Side-chain edits in a minibinder against the regulatory protein ArsR

The surface that the binder covers on the regulatory protein ArsR from Burkholderiales spans short helices, neighboring strands and a loop. Small and hydrophobic side chains make up much of it, and two arginines stand at one edge. The binder is a helical miniprotein of 83 residues.

Target sequence: MEDEEVVRLLAALAQPHRLRAFRALVVAGPEGLTPGVLAEQLGLPAATLSFHLKEMLHAGLIGCTRDGRHLIYRADFVRMNTLLAFLTANCCAGQPCGLTPAGDLSCDCSVGTCADPTP

Starting binder sequence: SGKMEALAEALIAYAREEGSIEEVRRRFREAVEAGYRTEDSLIDGLDEYVEENPEISEEDIIDAQMTLFMAYEEYKEELAAQQ

In the starting design, binder helix 4 lays I62, Q65, M66, F69, M70 and E73 along this surface, while helix 3 presents D40, I43, D44 and D47 to the target's R66 and R69. Each mutant is made from, and compared with, the parent, meaning the best design up to that point. All structures and outcomes are computational predictions, assessed at the interface, and none is measured.

The predicted change in binding for D40Y/Q65I is a large decrease. In the parent, binder D40 rests against target R69, and binder Q65 hydrogen bonds to the backbone of that arginine while touching target L71. The mutant has no reliably modelled pose, so its contacts are unknown. Tyrosine removes a negative charge beside the arginine and isoleucine has no polar group for the hydrogen bond, so either edit could be responsible. The parent stays as it is.

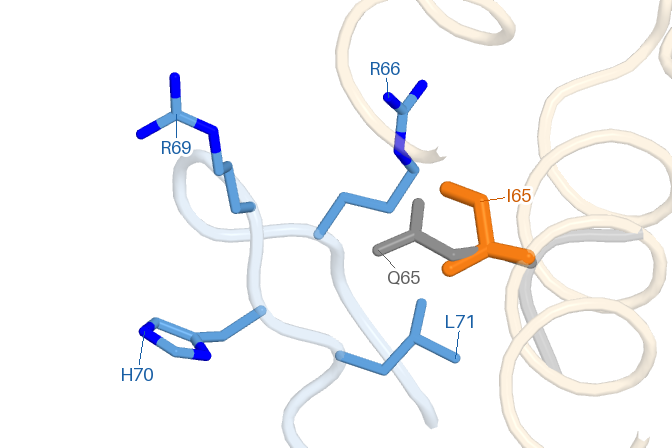
Q65I laid onto the parent's pose near target R66, R69, H70 and L71, with the old side chain in gray, the new one in orange and target residues in blue. These views use one predicted model apiece and draw its polar contacts as dashes; a bond that most other predictions lack is treated as absent in the text.

The binder with Q65N/E73L is predicted to bind far more weakly than the parent. Asparagine keeps the amide of binder Q65 but is one methylene shorter, and may fall short of the target R69 backbone. Binder E73 lies against target A46 in the parent. No trustworthy complex emerges for the mutant, and the shares of the two edits cannot be separated.

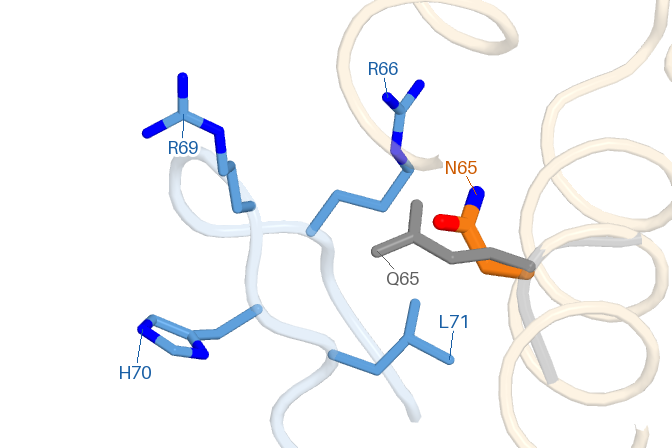
Q65N laid onto the parent's pose, with target R66, R69, H70 and L71.

The computed effect of M70Y on binding is strongly detrimental. Binder M70 lies over target A46 and A47, two alanines that let a partner come close to the helix backbone. The tyrosine mutant cannot be placed with confidence. A plausible reading is that flexible methionine adapts to this close approach, whereas a rigid aromatic ring does not fit.

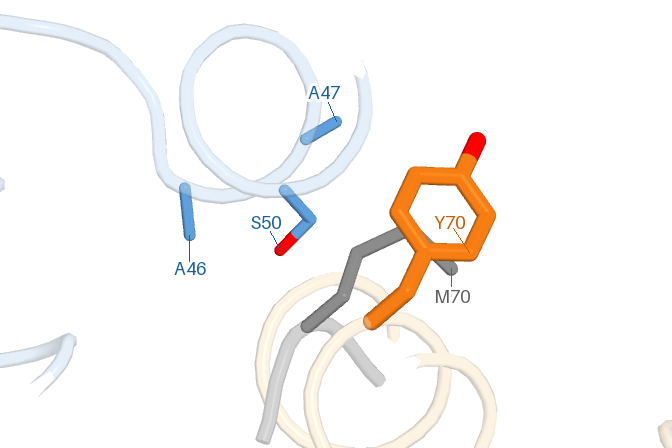
M70Y beside target A46, A47 and S50.

Applied to the parent, M66L is predicted to favor binding strongly. Binder M66, in the middle of the helix 4 contact face, meets target P35, L49, S50, L71 and Y73. Leucine keeps P35, S50 and L71 and, in this model, trades the other two for target L53. Elsewhere, binder D40 gains a salt bridge with target R69. Leucine is branched and has fewer rotatable bonds, so it may fill this largely hydrophobic pocket at a smaller cost in flexibility. M66L is carried forward.

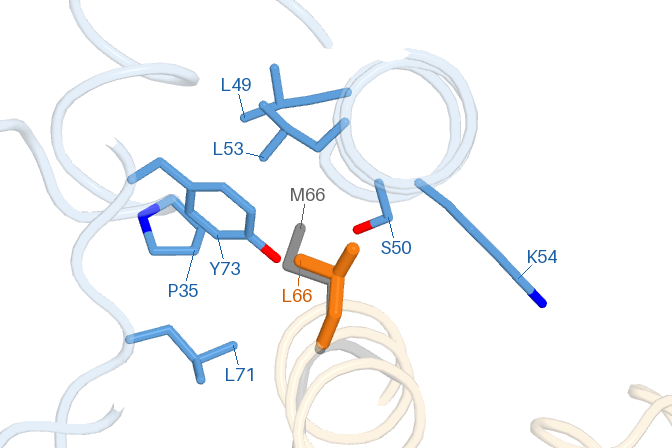
M66L among target P35, L49, S50, L53, K54, L71 and Y73.

For Y14E/E59S, the modelled change in binding is an increase. Binder Y14, on helix 1, only grazes target K54, whereas glutamate forms a salt bridge with it. On helix 4, binder E59 gives up a hydrogen bond to target H58, and the serine finds no lasting partner. Two hydrogen bonds also appear, a backbone one between binder D40 and target R69 and another between binder Q65 and target R66. The new charge pair is an attractive explanation, although neither edit is tested alone. Both pass into the parent.

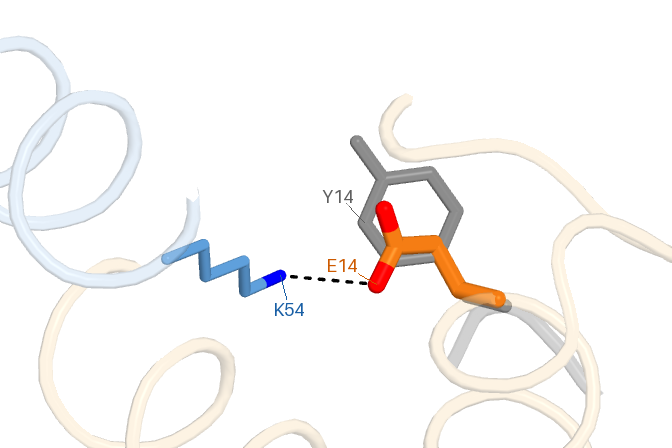
Y14E next to target K54.

With L66W, the binder is expected to be much weaker than the parent. In the current parent, binder L66 is enclosed by target P35, S50, L53, K54, L71 and Y73. The tryptophan mutant yields no dependable bound pose, probably because an indole is too large for a pocket that leucine already fills.

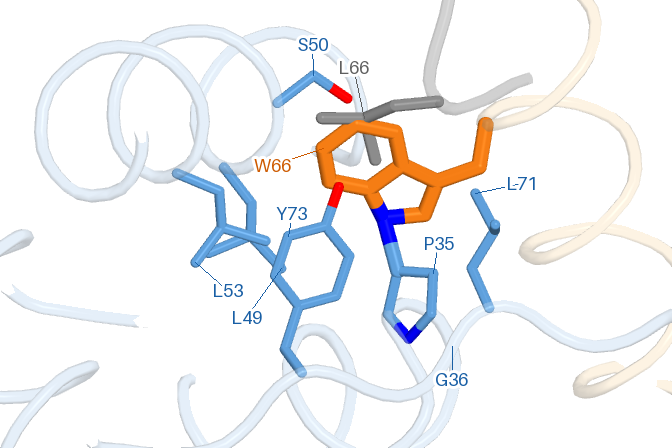
L66W with target P35, G36, L49, S50, L53, L71 and Y73.

The effect of F69V on predicted binding is highly unfavorable. Binder F69 covers target P35, G36 and A46, a patch whose small residues leave room for a flat ring. Valine makes no persistent contact with the target. Nearby, binder M70 moves from target A47 to P35, and binder E73 loses target A46. The short side chain apparently cannot span the gap, and the packing at this end of the helix rearranges.

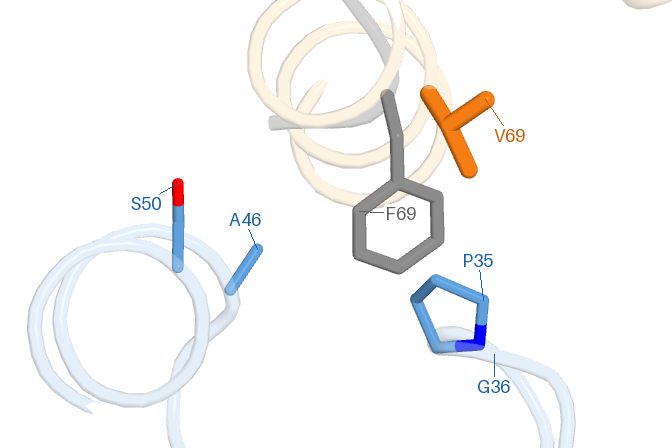
F69V facing target P35, G36, A46 and S50.

Introduced into the parent, D63E/Q65Y strongly disfavors computed binding. Binder D63 leans on target K54 and hydrogen bonds to target H58, while binder Q65 bonds to target R66 and the R69 backbone and touches L71. The mutant's placement is too uncertain to give contacts. A longer acid may overshoot the histidine, and a bulky ring may not fit the glutamine's site, but neither cause is isolated.

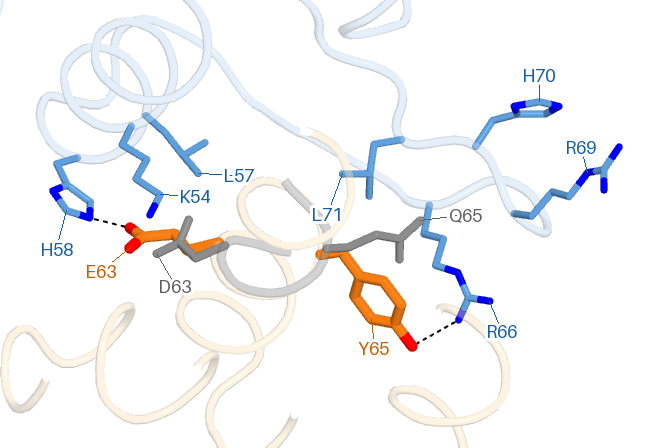
Q65Y and D63E with target K54, L57, H58, R66, R69, H70 and L71.

The predicted change in binding for F69W is an increase. Tryptophan retains the contacts of phenylalanine with target P35, G36 and A46 and extends to A39, and binder M70 adds a contact with target S50. Together with the valine result, this suggests that the patch rewards a broad aromatic face that covers more of it. F69W joins the parent.

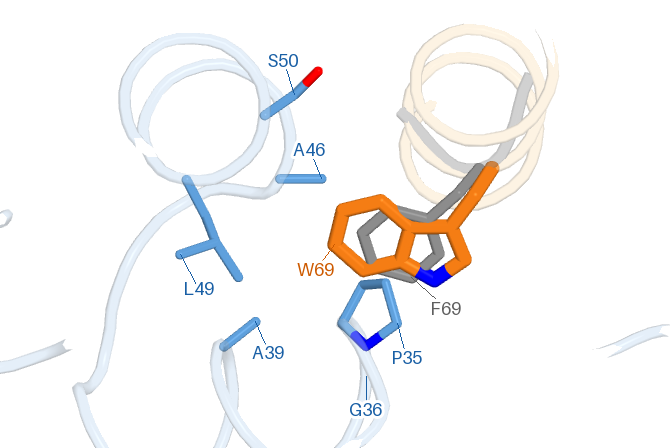
F69W against target P35, G36, A39, A46, L49 and S50.

The I62S mutant is modelled as a weaker binder than the parent. Binder I62 sits on target C64, R66 and L71 in the strands, whereas serine merely brushes target L57 and Y73. Binder I61 also comes off target R66, and binder D40 and Q65 both lose their backbone hydrogen bonds with target R69. A small polar residue likely leaves the strand surface underfilled and loosens the contacts around it.

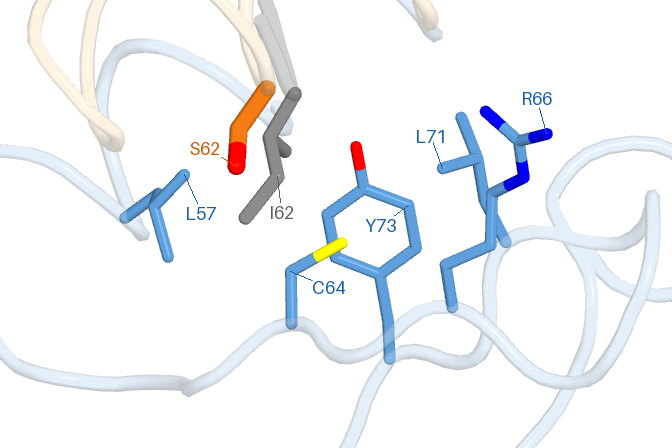
I62S near target L57, C64, R66, L71 and Y73.

The computed effect of E14W/M70I on binding is severely detrimental. Tryptophan at binder position 14 gives up the salt bridge to target K54 and makes no stable contact in its place. Isoleucine at binder position 70 touches target A46, A47 and S50, just as methionine does. Binder D63 loses target K54 and H58, and binder D40 loses its backbone hydrogen bond with target R69. The visible losses cluster around the lysine, but a cost from the β-branched isoleucine cannot be excluded.

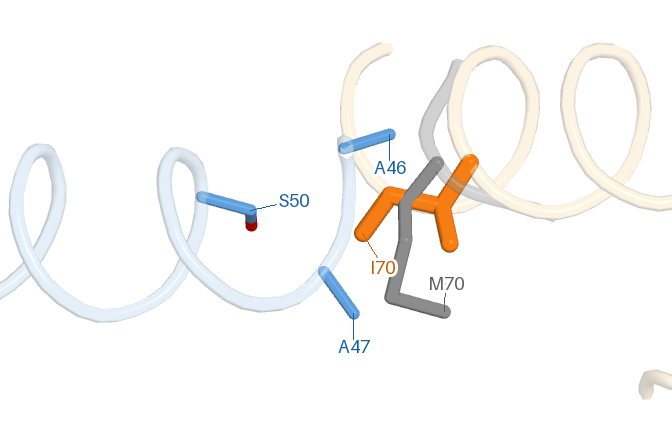
M70I, from E14W/M70I, with target A46, A47 and S50.

Applied to the parent, L66M is predicted to disfavor binding. This return to the starting residue keeps every contact of the leucine and adds target L49, which binder W69 now reaches too. The contacts therefore do not explain the loss. The direction agrees with the earlier comparison of these two residues, and suggests that shape and rigidity matter more here than the number of neighbors touched.

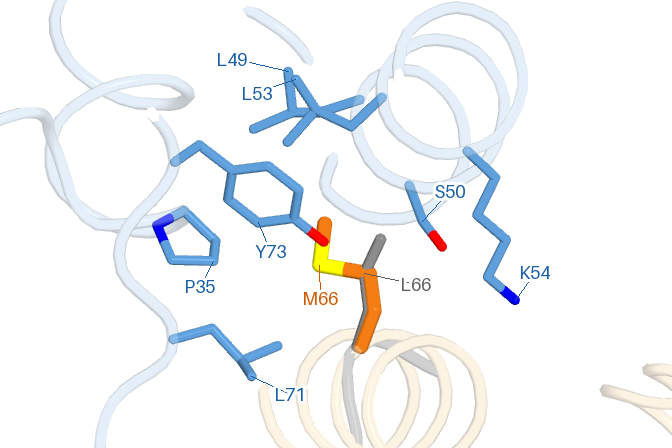
L66M among target P35, L49, S50, L53, K54, L71 and Y73.

For I62K, there is essentially no change in modelled binding. Lysine keeps target C64, exchanges packing on target R66 and L71 for L57, and hydrogen bonds to the C64 backbone. Against this, binder I61 loses target R66, binder Q65 loses the target R69 backbone, and binder W69 loses target A39. Unlike serine, lysine has a long aliphatic stem, which together with the new bond may offset these losses. The parent keeps isoleucine.

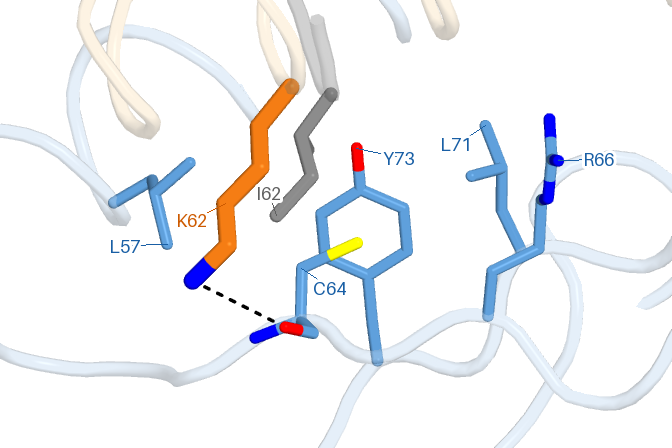
I62K near target L57, C64, R66, L71 and Y73.

The binder with D44G is comparable to the parent in predicted affinity. Binder D44, on helix 3, forms a salt bridge with target R69, which glycine scarcely reaches. That bridge seems dispensable, perhaps because binder D40 already pairs with the same arginine. The edit is not retained.

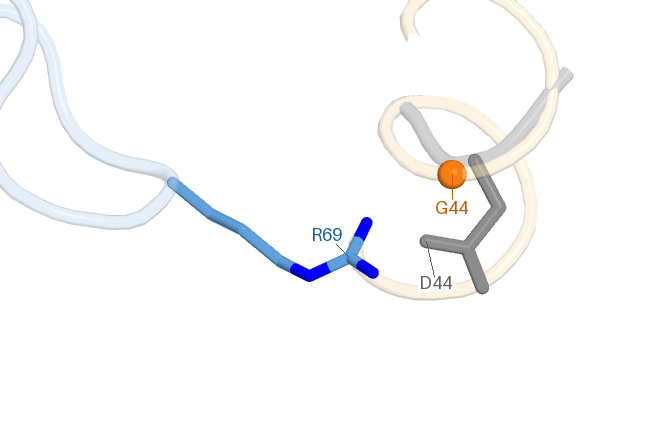
D44G beside target R69.

The effect of L66M/T67A on computed binding is strongly unfavorable. Methionine at binder position 66 picks up target L49 but lets go of L53 and K54, and alanine removes the hydrogen bond from binder T67 to target K54 without forming any steady contact. Because L66M alone costs less in the same parent, the additional loss points to T67A, and plausibly to the missing hydroxyl.

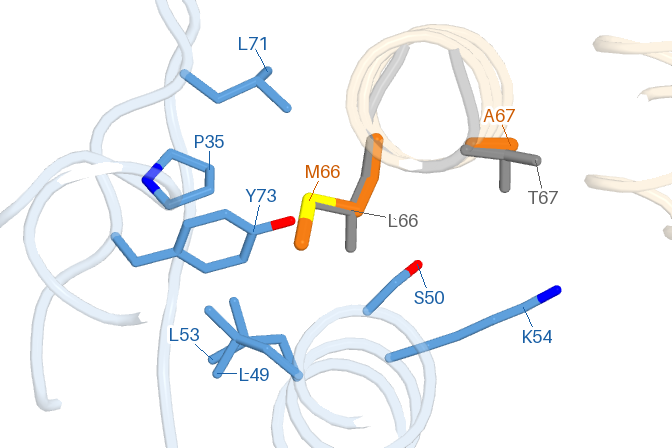
L66M and T67A with target P35, L49, S50, L53, K54, L71 and Y73.

In the parent background, E14D/L66F is expected to disfavor binding greatly. Aspartate keeps the charge of binder E14 but is shorter and no longer holds target K54. Phenylalanine occupies the pocket of binder L66, gaining target L49 and losing K54. Binder D63 also parts from target K54 and H58, and binder M70 from target S50. Too little reach at one site, too much bulk at the other, or both could account for the result.

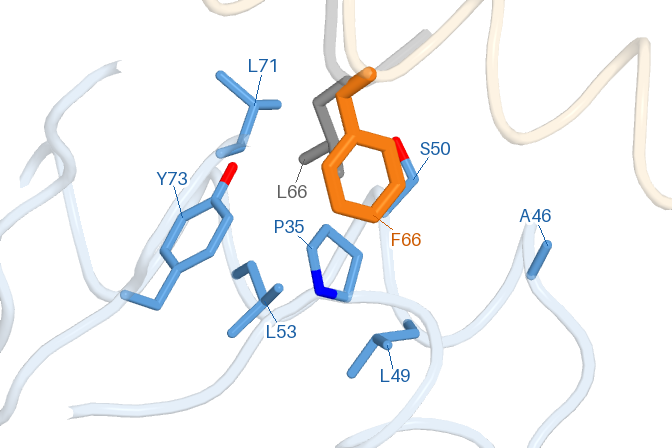
L66F among target P35, A46, L49, S50, L53, L71 and Y73.

The modelled change in binding for I61Q/M70I is a steep decrease. Binder I61 rests on target R66, which glutamine only skims. Isoleucine at binder position 70 keeps target A47 and S50 but loses A46, and the backbone hydrogen bond between binder D40 and target R69 disappears. Both mutants containing M70I fare poorly, which casts suspicion on it, but each carries a second edit that also removes a contact.

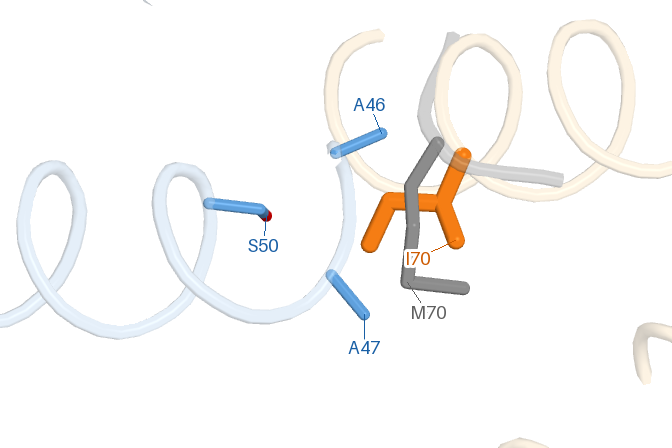
M70I, from I61Q/M70I, with target A46, A47 and S50.

The D44N/L66Y mutant is a far weaker predicted binder than the parent. Asparagine turns the salt bridge between binder D44 and target R69 into a hydrogen bond. Tyrosine at binder position 66 leaves target L53, K54 and Y73 and reaches A46, bonding to its backbone. The binder also loses the E14 salt bridge to target K54, the D63 bond to target H58 and the D40 backbone bond with target R69. Since position 44 tolerates even glycine, the bulky tyrosine is the likelier cause.

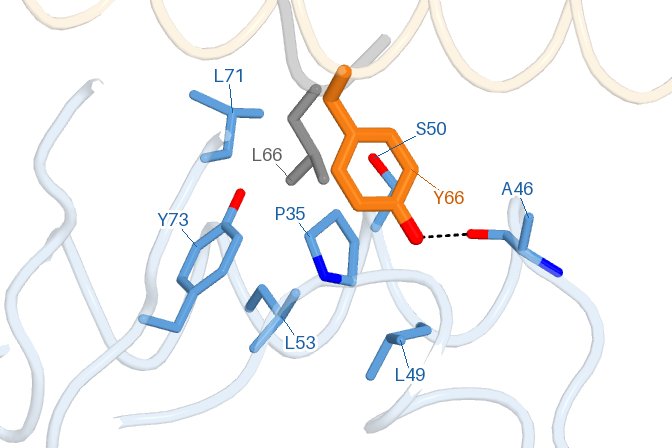
L66Y among target P35, A46, L49, S50, L53, L71 and Y73.

The computed effect of I43R on binding is neutral. Arginine at this helix 3 position lies against target R69 as isoleucine does, while binder D47 loses its salt bridge to target R66. The aliphatic part of the new side chain may stand in for isoleucine, and the added positive charge brings no evident net penalty. The parent is unchanged.

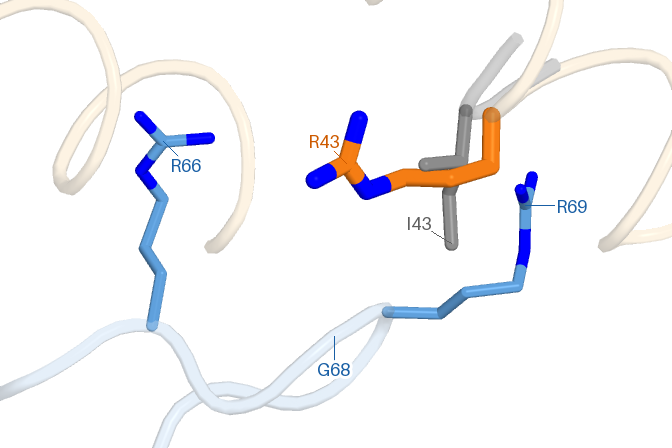
I43R with target R66, G68 and R69.

The best design overall carries Y14E/E59S/M66L/F69W. It is predicted to bind far better than the starting design, and its interface is modelled with confidence.

Final binder sequence: SGKMEALAEALIAEAREEGSIEEVRRRFREAVEAGYRTEDSLIDGLDEYVEENPEISESDIIDAQLTLWMAYEEYKEELAAQQ

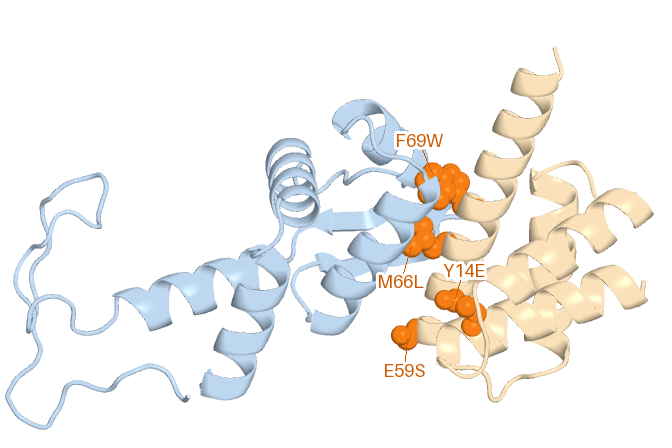
The whole final complex, with the target in pale blue, the binder in pale orange and the side chains that differ from the start as orange spheres.

The predictions favor a binder whose helix 4 matches side-chain size to each part of the target surface. Binder position 66 does best with leucine in the pocket lined by target P35, L53, L71 and Y73. Methionine is poorer, and every mutant with an aromatic residue there ranks far lower. Binder position 69 has the opposite preference, with tryptophan ahead of phenylalanine and valine far behind on the patch around target G36. Methionine remains the choice at binder position 70, over target A46 and A47, and binder position 62 wants a substantial aliphatic portion, which either isoleucine or lysine supplies.

Around this core, the predictions favor keeping binder E14, D63 and T67 around target K54 and H58, and binder Q65 against the target R69 backbone, although the evidence for these comes from paired edits. Binder positions 43 and 44 are more forgiving, each accepting the single edit tried there. The changes to avoid are added bulk at binder position 66, tyrosine and possibly isoleucine at 70, small residues at 62 or 69, and edits that strip the polar partners from target K54.